Biochemist: The site on this Rhs family protein from Pseudomonadota combines a strand offering backbone hydrogen bonds with a loop of polar, proline and aromatic residues. How does a 65-residue minibinder satisfy both?

The target is: MGNSYPGPKLPDNIESAFENGIYTNRKLTQDEFSYKYHGVDNRTGRKYSWLTNKLYTSEDTLRQDLAIRHNWGVNITDVSKFRVPQGTWVSEGTAAAQGAGYPDGGYQAVISNIPDVWVTNTTGVPW

The starting binder is: MDKDIEKLLLKQMKDFVENGKPIDPSNVQAEILDEEVEMKKGKITRAIFEFKLPSGSTVKIEVKK

Structure prediction before any mutation:
Amino acid sequence: MGNSYPGPKLPDNIESAFENGIYTNRKLTQDEFSYKYHGVDNRTGRKYSWLTNKLYTSEDTLRQDLAIRHNWGVNITDVSKFRVPQGTWVSEGTAAAQGAGYPDGGYQAVISNIPDVWVTNTTGVPW
Amino acid sequence: MDKDIEKLLLKQMKDFVENGKPIDPSNVQAEILDEEVEMKKGKITRAIFEFKLPSGSTVKIEVKK
């Protein structure tokens, strides 16, 4: 069995992306599917990757839920589906508001160092 | 017996939330089935664990700081 740990301790800049700086670490008890919206280069080796639990049909709705401001210059062109394996620590919560026009958001998750092999499918966004 | 094991697990959970002391449920022959840990400002604020007891029963214990 072994000891339990609190899961990831996110740095301040990642923590601040969650509403009130509050996030929950959950160790998956089974495989789960998640989605990553990204530019043309899906950098799965990045330190932190942001994931959703649903697919979006509107860029505006996606940006509102995840509080991704247009003026940040983030180009969203693709969505990748990930099979996140049992035993993975997921840090999840509600996206923090990012000023006017980006109120309290929807569900978001962050996982560190996700590997390419978890990607099951990648498509262009529908907008 | 389940009541005594549950009390010991609760004590471990309180030490975990308050002091960050790791939980070792094998000391009471219990198994972690599920775990969620709420964090704020680098500290644990709440933990919810589900355990399988040696009797085969399960118990869900929540501790909030």

Structural biologist: Its first strand pairs with target Y23 and N25, while binder F16, V37 and I44 rest against target P6. All the structures and binding effects we discuss are computed, not measured.

Biochemist: Rank E35R+K41G against the starting sequence. Which binds more strongly?

Structural biologist: The starting sequence, by a wide predicted margin, so it remains the parent. Binder E35, on the first strand, hydrogen-bonds to target S4 and touches K27 and W89, while the backbone of loop residue K41 bonds to target E15. The variant cannot be placed reliably. Arginine may repel target K27, or glycine may loosen the loop.

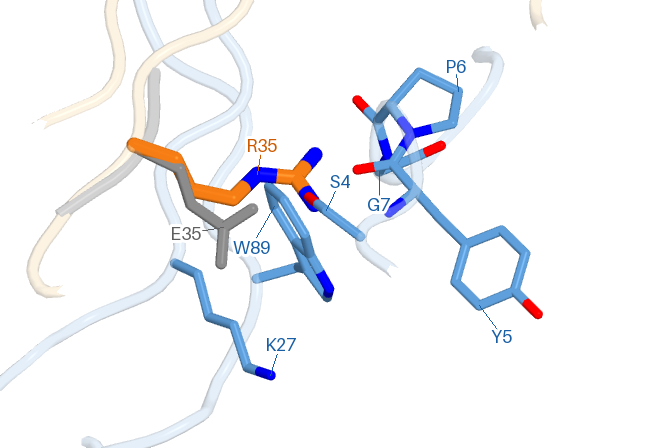
E35R, laid onto the earlier design's pose near target S4, K27 and W89, with the old side chain gray, the new one orange and target residues blue. Dashes in these pictures mark polar contacts in a single prediction; the text goes by what most predictions agree on, which may be fewer bonds.

Biochemist: Would E36I compromise the binder's hold?

Structural biologist: Unlikely; the predicted hold stays the same, and the parent sequence stands. Glutamate and isoleucine both lie against target R26, so a negative charge seems unnecessary there.

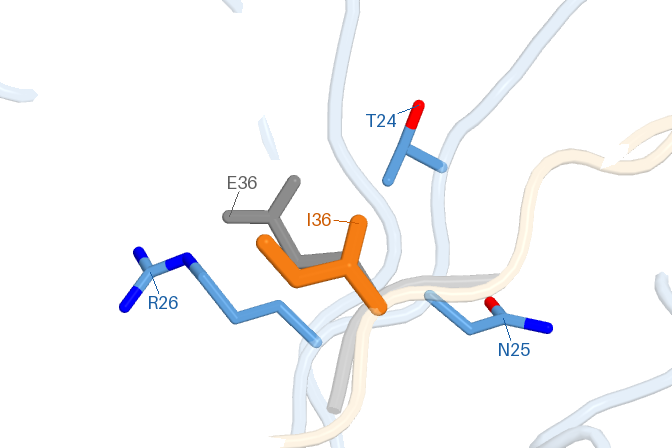
E36I beside target T24, N25 and R26.

Biochemist: Which way does affinity move with D34N+E38Q?

Structural biologist: Upward in the prediction, making this the parent sequence. Binder residue 34 goes from grazing target K27 and T29 to grazing only T29, and residue 38 stays against target I22. Exchanging two acids for amides may make this strand easier to shield from water, but neither edit is isolated.

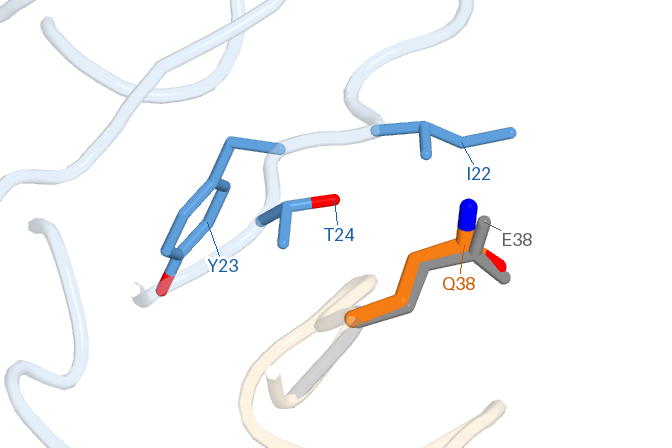
E38Q beside target I22, Y23 and T24.

Biochemist: Should E36I+Q38I go into affinity maturation?

Structural biologist: No; it is predicted to undermine binding. Binder I36 still meets target R26, but residue 38 shifts from target I22 to T24. Since E36I was neutral earlier, suspicion falls on Q38I.

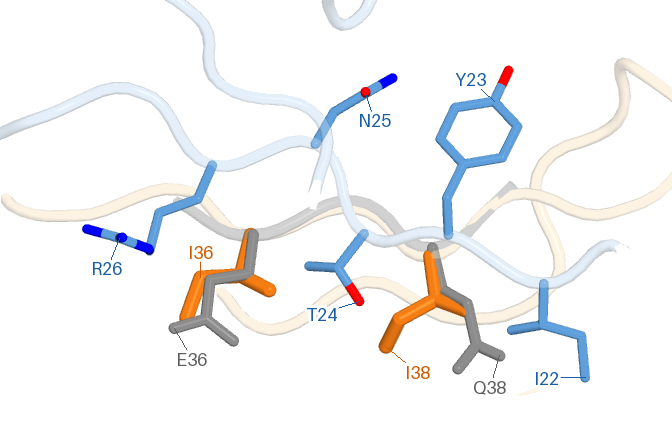
E36I+Q38I beside target I22, T24 and R26.

Biochemist: What happens to binding with E35Q?

Structural biologist: It likely stays put, so the edit is not adopted. Glutamine keeps target W89 but loses the S4 hydrogen bond and the K27 contact, which apparently matter little in this setting.

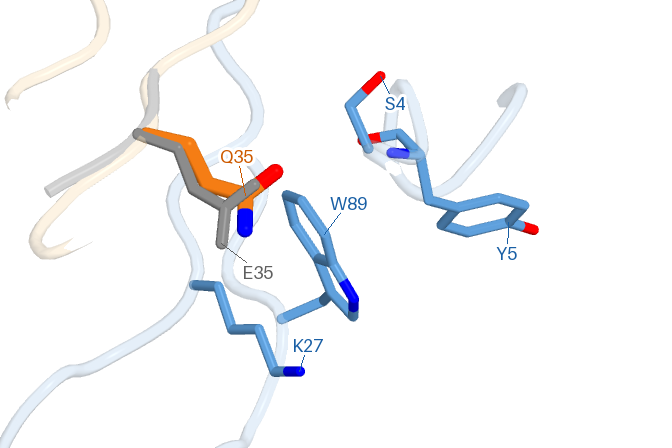
E35Q near target S4, K27 and W89.

Biochemist: What is the expected outcome of N34D+K40E?

Structural biologist: Probably much weaker binding, so we keep the parent sequence. Binder D34 brushes target K27 again as well as T29, and residue 40 still touches target I22. Binder G42 gains a backbone bond to target E15, but binder I23 and F49 both lose target S4. The added negative charge may be unwelcome, particularly near target E15.

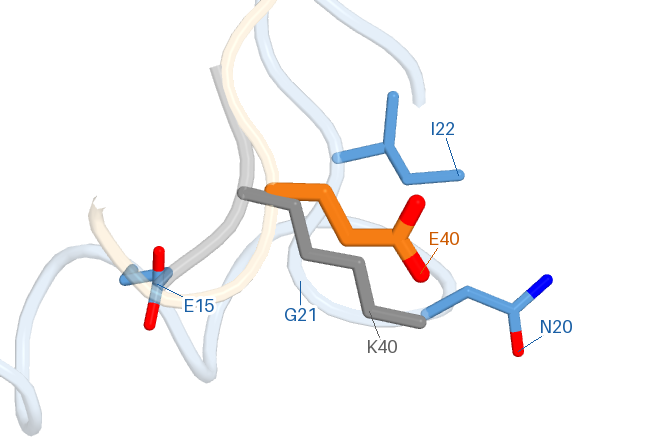
K40E near target E15, N20 and I22.

Biochemist: Which binds more strongly, Q38M or the parent sequence?

Structural biologist: The parent sequence, in the prediction. Methionine meets target I22 just as glutamine does, so the contacts don't explain the loss.

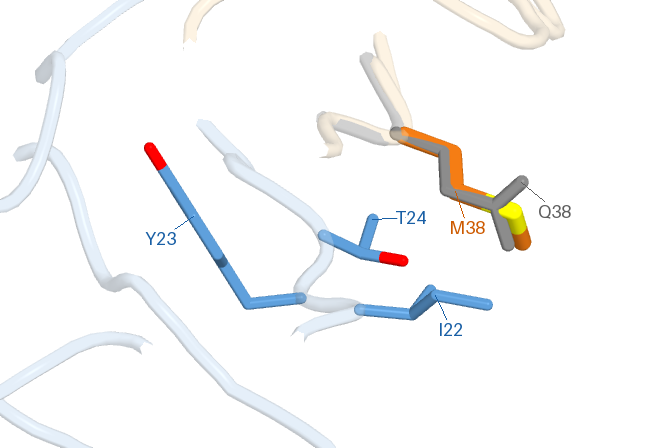
Q38M beside target I22, Y23 and T24.

Biochemist: Would Q38Y compromise the hold?

Structural biologist: Yes, it is predicted to weaken it severely, and Q38 stays. Where glutamine lay against target I22, tyrosine yields no dependable binding arrangement. Taken with isoleucine and methionine, this suggests the position prefers a slim, polar side chain despite its hydrophobic neighbour.

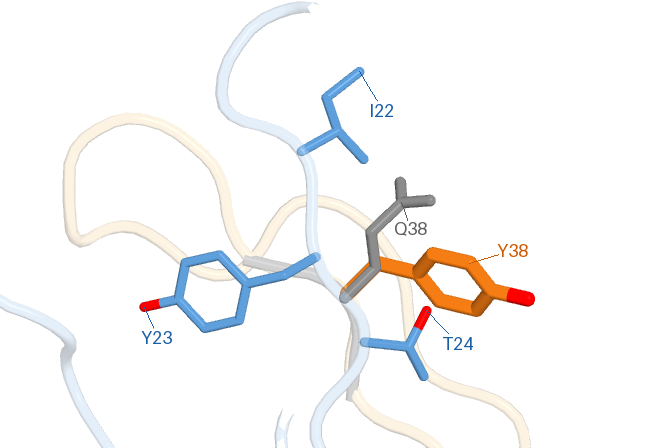
Q38Y near target I22, Y23 and T24.

Biochemist: Where does affinity go with I23V+E35M?

Structural biologist: Nowhere in the model, so the parent sequence is unchanged. Binder loop residue 23 loses its backbone bond to target S4, and residues 35 and 49 lose S4 too. Methionine keeps target K27 and W89, and its hydrophobic packing may offset those losses.

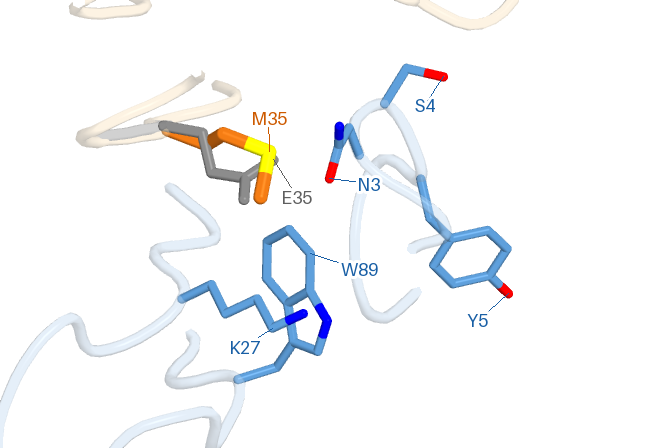
E35M near target S4, K27 and W89.

Biochemist: Does I44T belong in affinity maturation?

Structural biologist: No; modelled binding weakens. Binder I44, on the second strand, sits against target P6, which threonine hardly reaches. A smaller, more polar side chain probably covers the nonpolar proline ring less well.

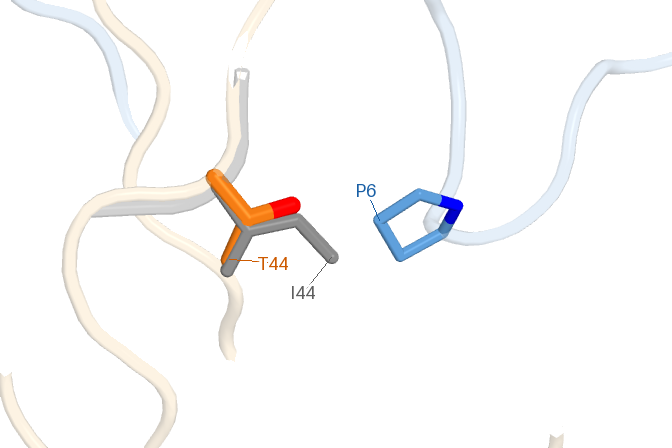
I44T beside target P6.

Biochemist: What happens to binding with N34S+E35Q?

Structural biologist: It likely goes up, and this becomes the parent sequence. Serine skims target T29, as asparagine did. Binder Q35 loses the bond to target S4, keeps K27 and W89, and adds a backbone hydrogen bond with K27, extending the strand pairing. E35Q alone was neutral, so the gain seems to need serine, by itself or in combination.

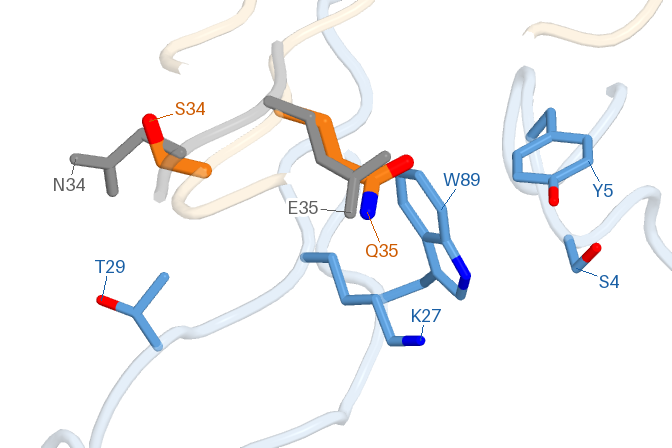
N34S+E35Q near target K27, T29 and W89.

Biochemist: What should we expect from V37L+M39Y?

Structural biologist: Probably greatly diminished binding, so neither edit is kept. Binder V37 touches target P6 and pairs with N25, while M39 both pairs with and leans on target Y23. The variant has no trustworthy placement; two larger side chains may crowd the paired strands.

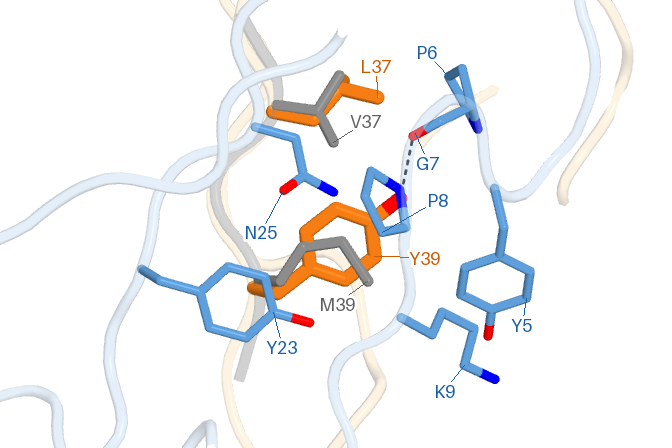
V37L+M39Y near target P6, Y23 and N25.

Biochemist: How does V37I+M39Y rank against the parent sequence?

Structural biologist: The parent sequence is predicted to bind more strongly and stays. Both backbone pairings survive, binder I37 adds target W89, Y39 adds target K9, and binder G42 bonds to target E15, so extra contacts need not help. With Y39 in both variants, the milder loss suggests that position 37 takes isoleucine better than leucine, perhaps because beta branching suits strands.

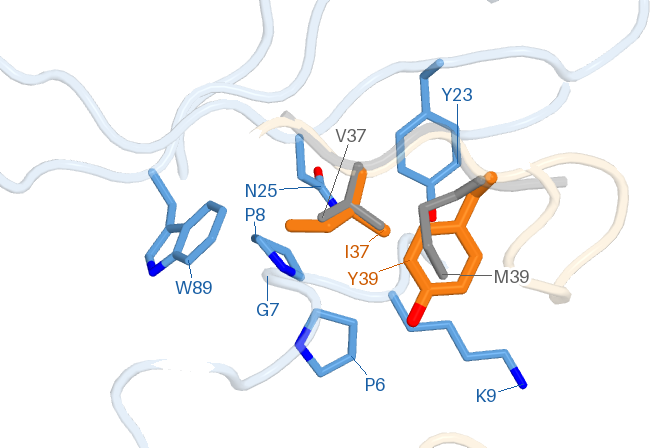
V37I+M39Y near target P6, K9, Y23 and W89.

Biochemist: Would F49Y compromise the hold?

Structural biologist: Unlikely; the hold is predicted to tighten, giving a new parent sequence. Binder F49, on the second strand, has no persistent target contact at this stage. Tyrosine reaches target S4 and hydrogen-bonds to it, presumably through the added hydroxyl.

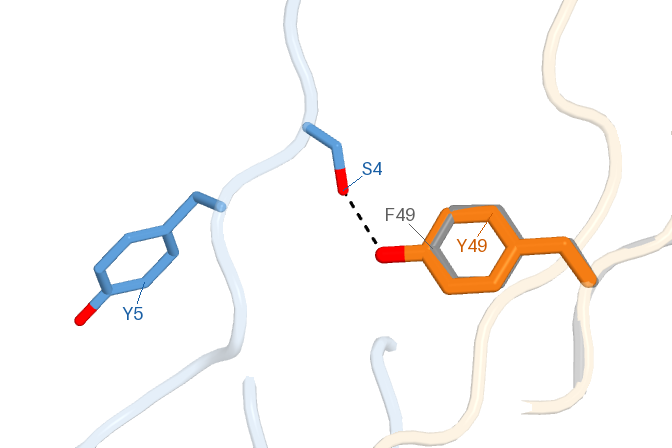
F49Y beside target S4 and Y5.

Biochemist: Which direction does affinity take with D24N?

Structural biologist: Upward in the prediction, so it joins the parent sequence. In the binder's loop, aspartate only grazes target N3, whereas asparagine nestles against it and forms a hydrogen bond. An amide can donate as well as accept, which may explain the fit. Binder F16 and P22 also gain target Y5, and Q35 bonds to target S4.

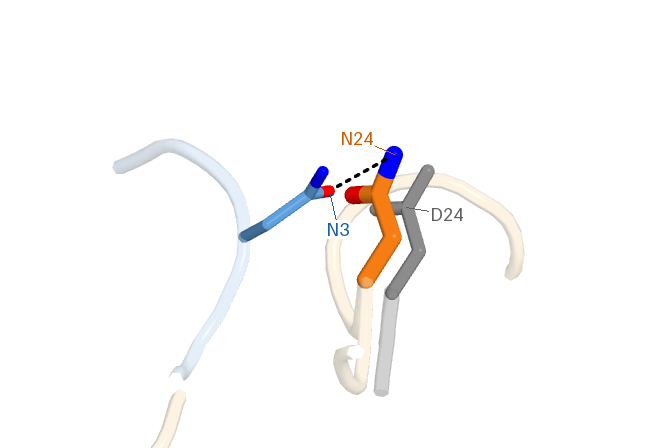
D24N beside target N3.

Biochemist: Should Q35F+E36N go into affinity maturation?

Structural biologist: No; predicted binding falls sharply. Binder F35 still touches target K27 and W89 but loses the hydrogen bonds to S4 and K27. Binder N36 keeps target R26 and adds T24. Binder F16 trades target Y5 for S4, P22 loses Y5, and I23 loses its S4 bond. The rigid ring may displace the target's loop, though E36N could contribute.

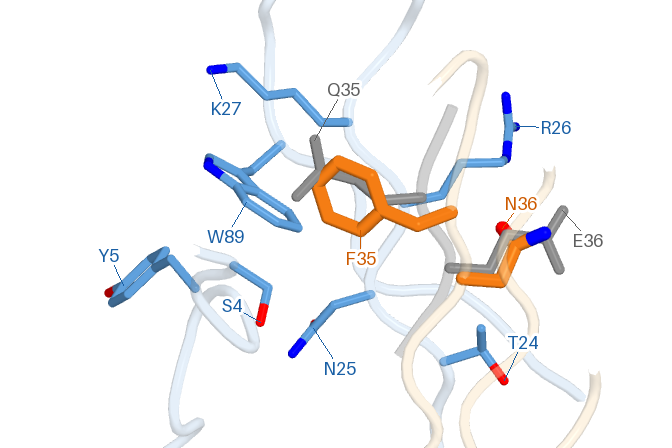
Q35F+E36N near target S4, R26, K27 and W89.

Biochemist: Which design is best overall?

Structural biologist: The one carrying D24N+D34S+E35Q+E38Q+F49Y relative to the start. It has a confidently modelled interface and is predicted to bind far better than the starting binder.

Its sequence is: MDKDIEKLLLKQMKDFVENGKPINPSNVQAEILSQEVQMKKGKITRAIYEFKLPSGSTVKIEVKK

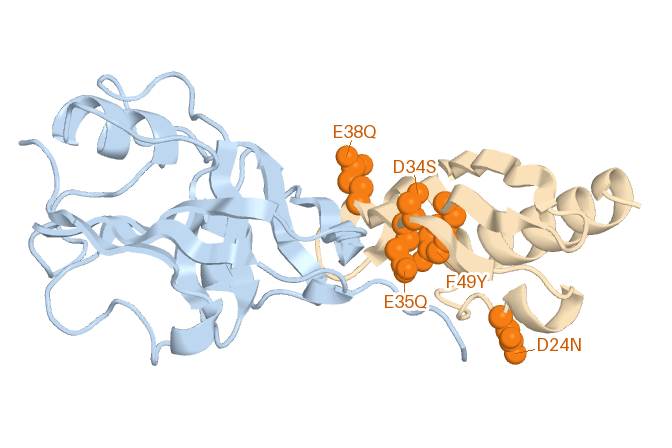
The whole final complex, with the target pale blue, the binder pale orange and side chains that differ from the start as orange spheres.

Biochemist: So what does this target want from a binder?

Structural biologist: The predictions favor a strand pairing through binder positions 35, 37 and 39 with target K27, N25 and Y23, with V37 and M39 retained. They favor hydrophobic cover for target P6 and Y5, supplied by binder F16, P22, V37 and I44, and neutral hydrogen-bonding partners for the target's loop: binder N24 for N3, and Y49 and Q35 for S4. Glutamine suits binder position 38, serine at 34 works alongside Q35, and 36 accepts glutamate or isoleucine.

They disfavor hydrophobic or aromatic replacements at 38, threonine at 44 and enlarging 37 and 39 together. Acids at 34 and 40, and arginine or phenylalanine at 35, also look best avoided, although those edits appear only in pairs.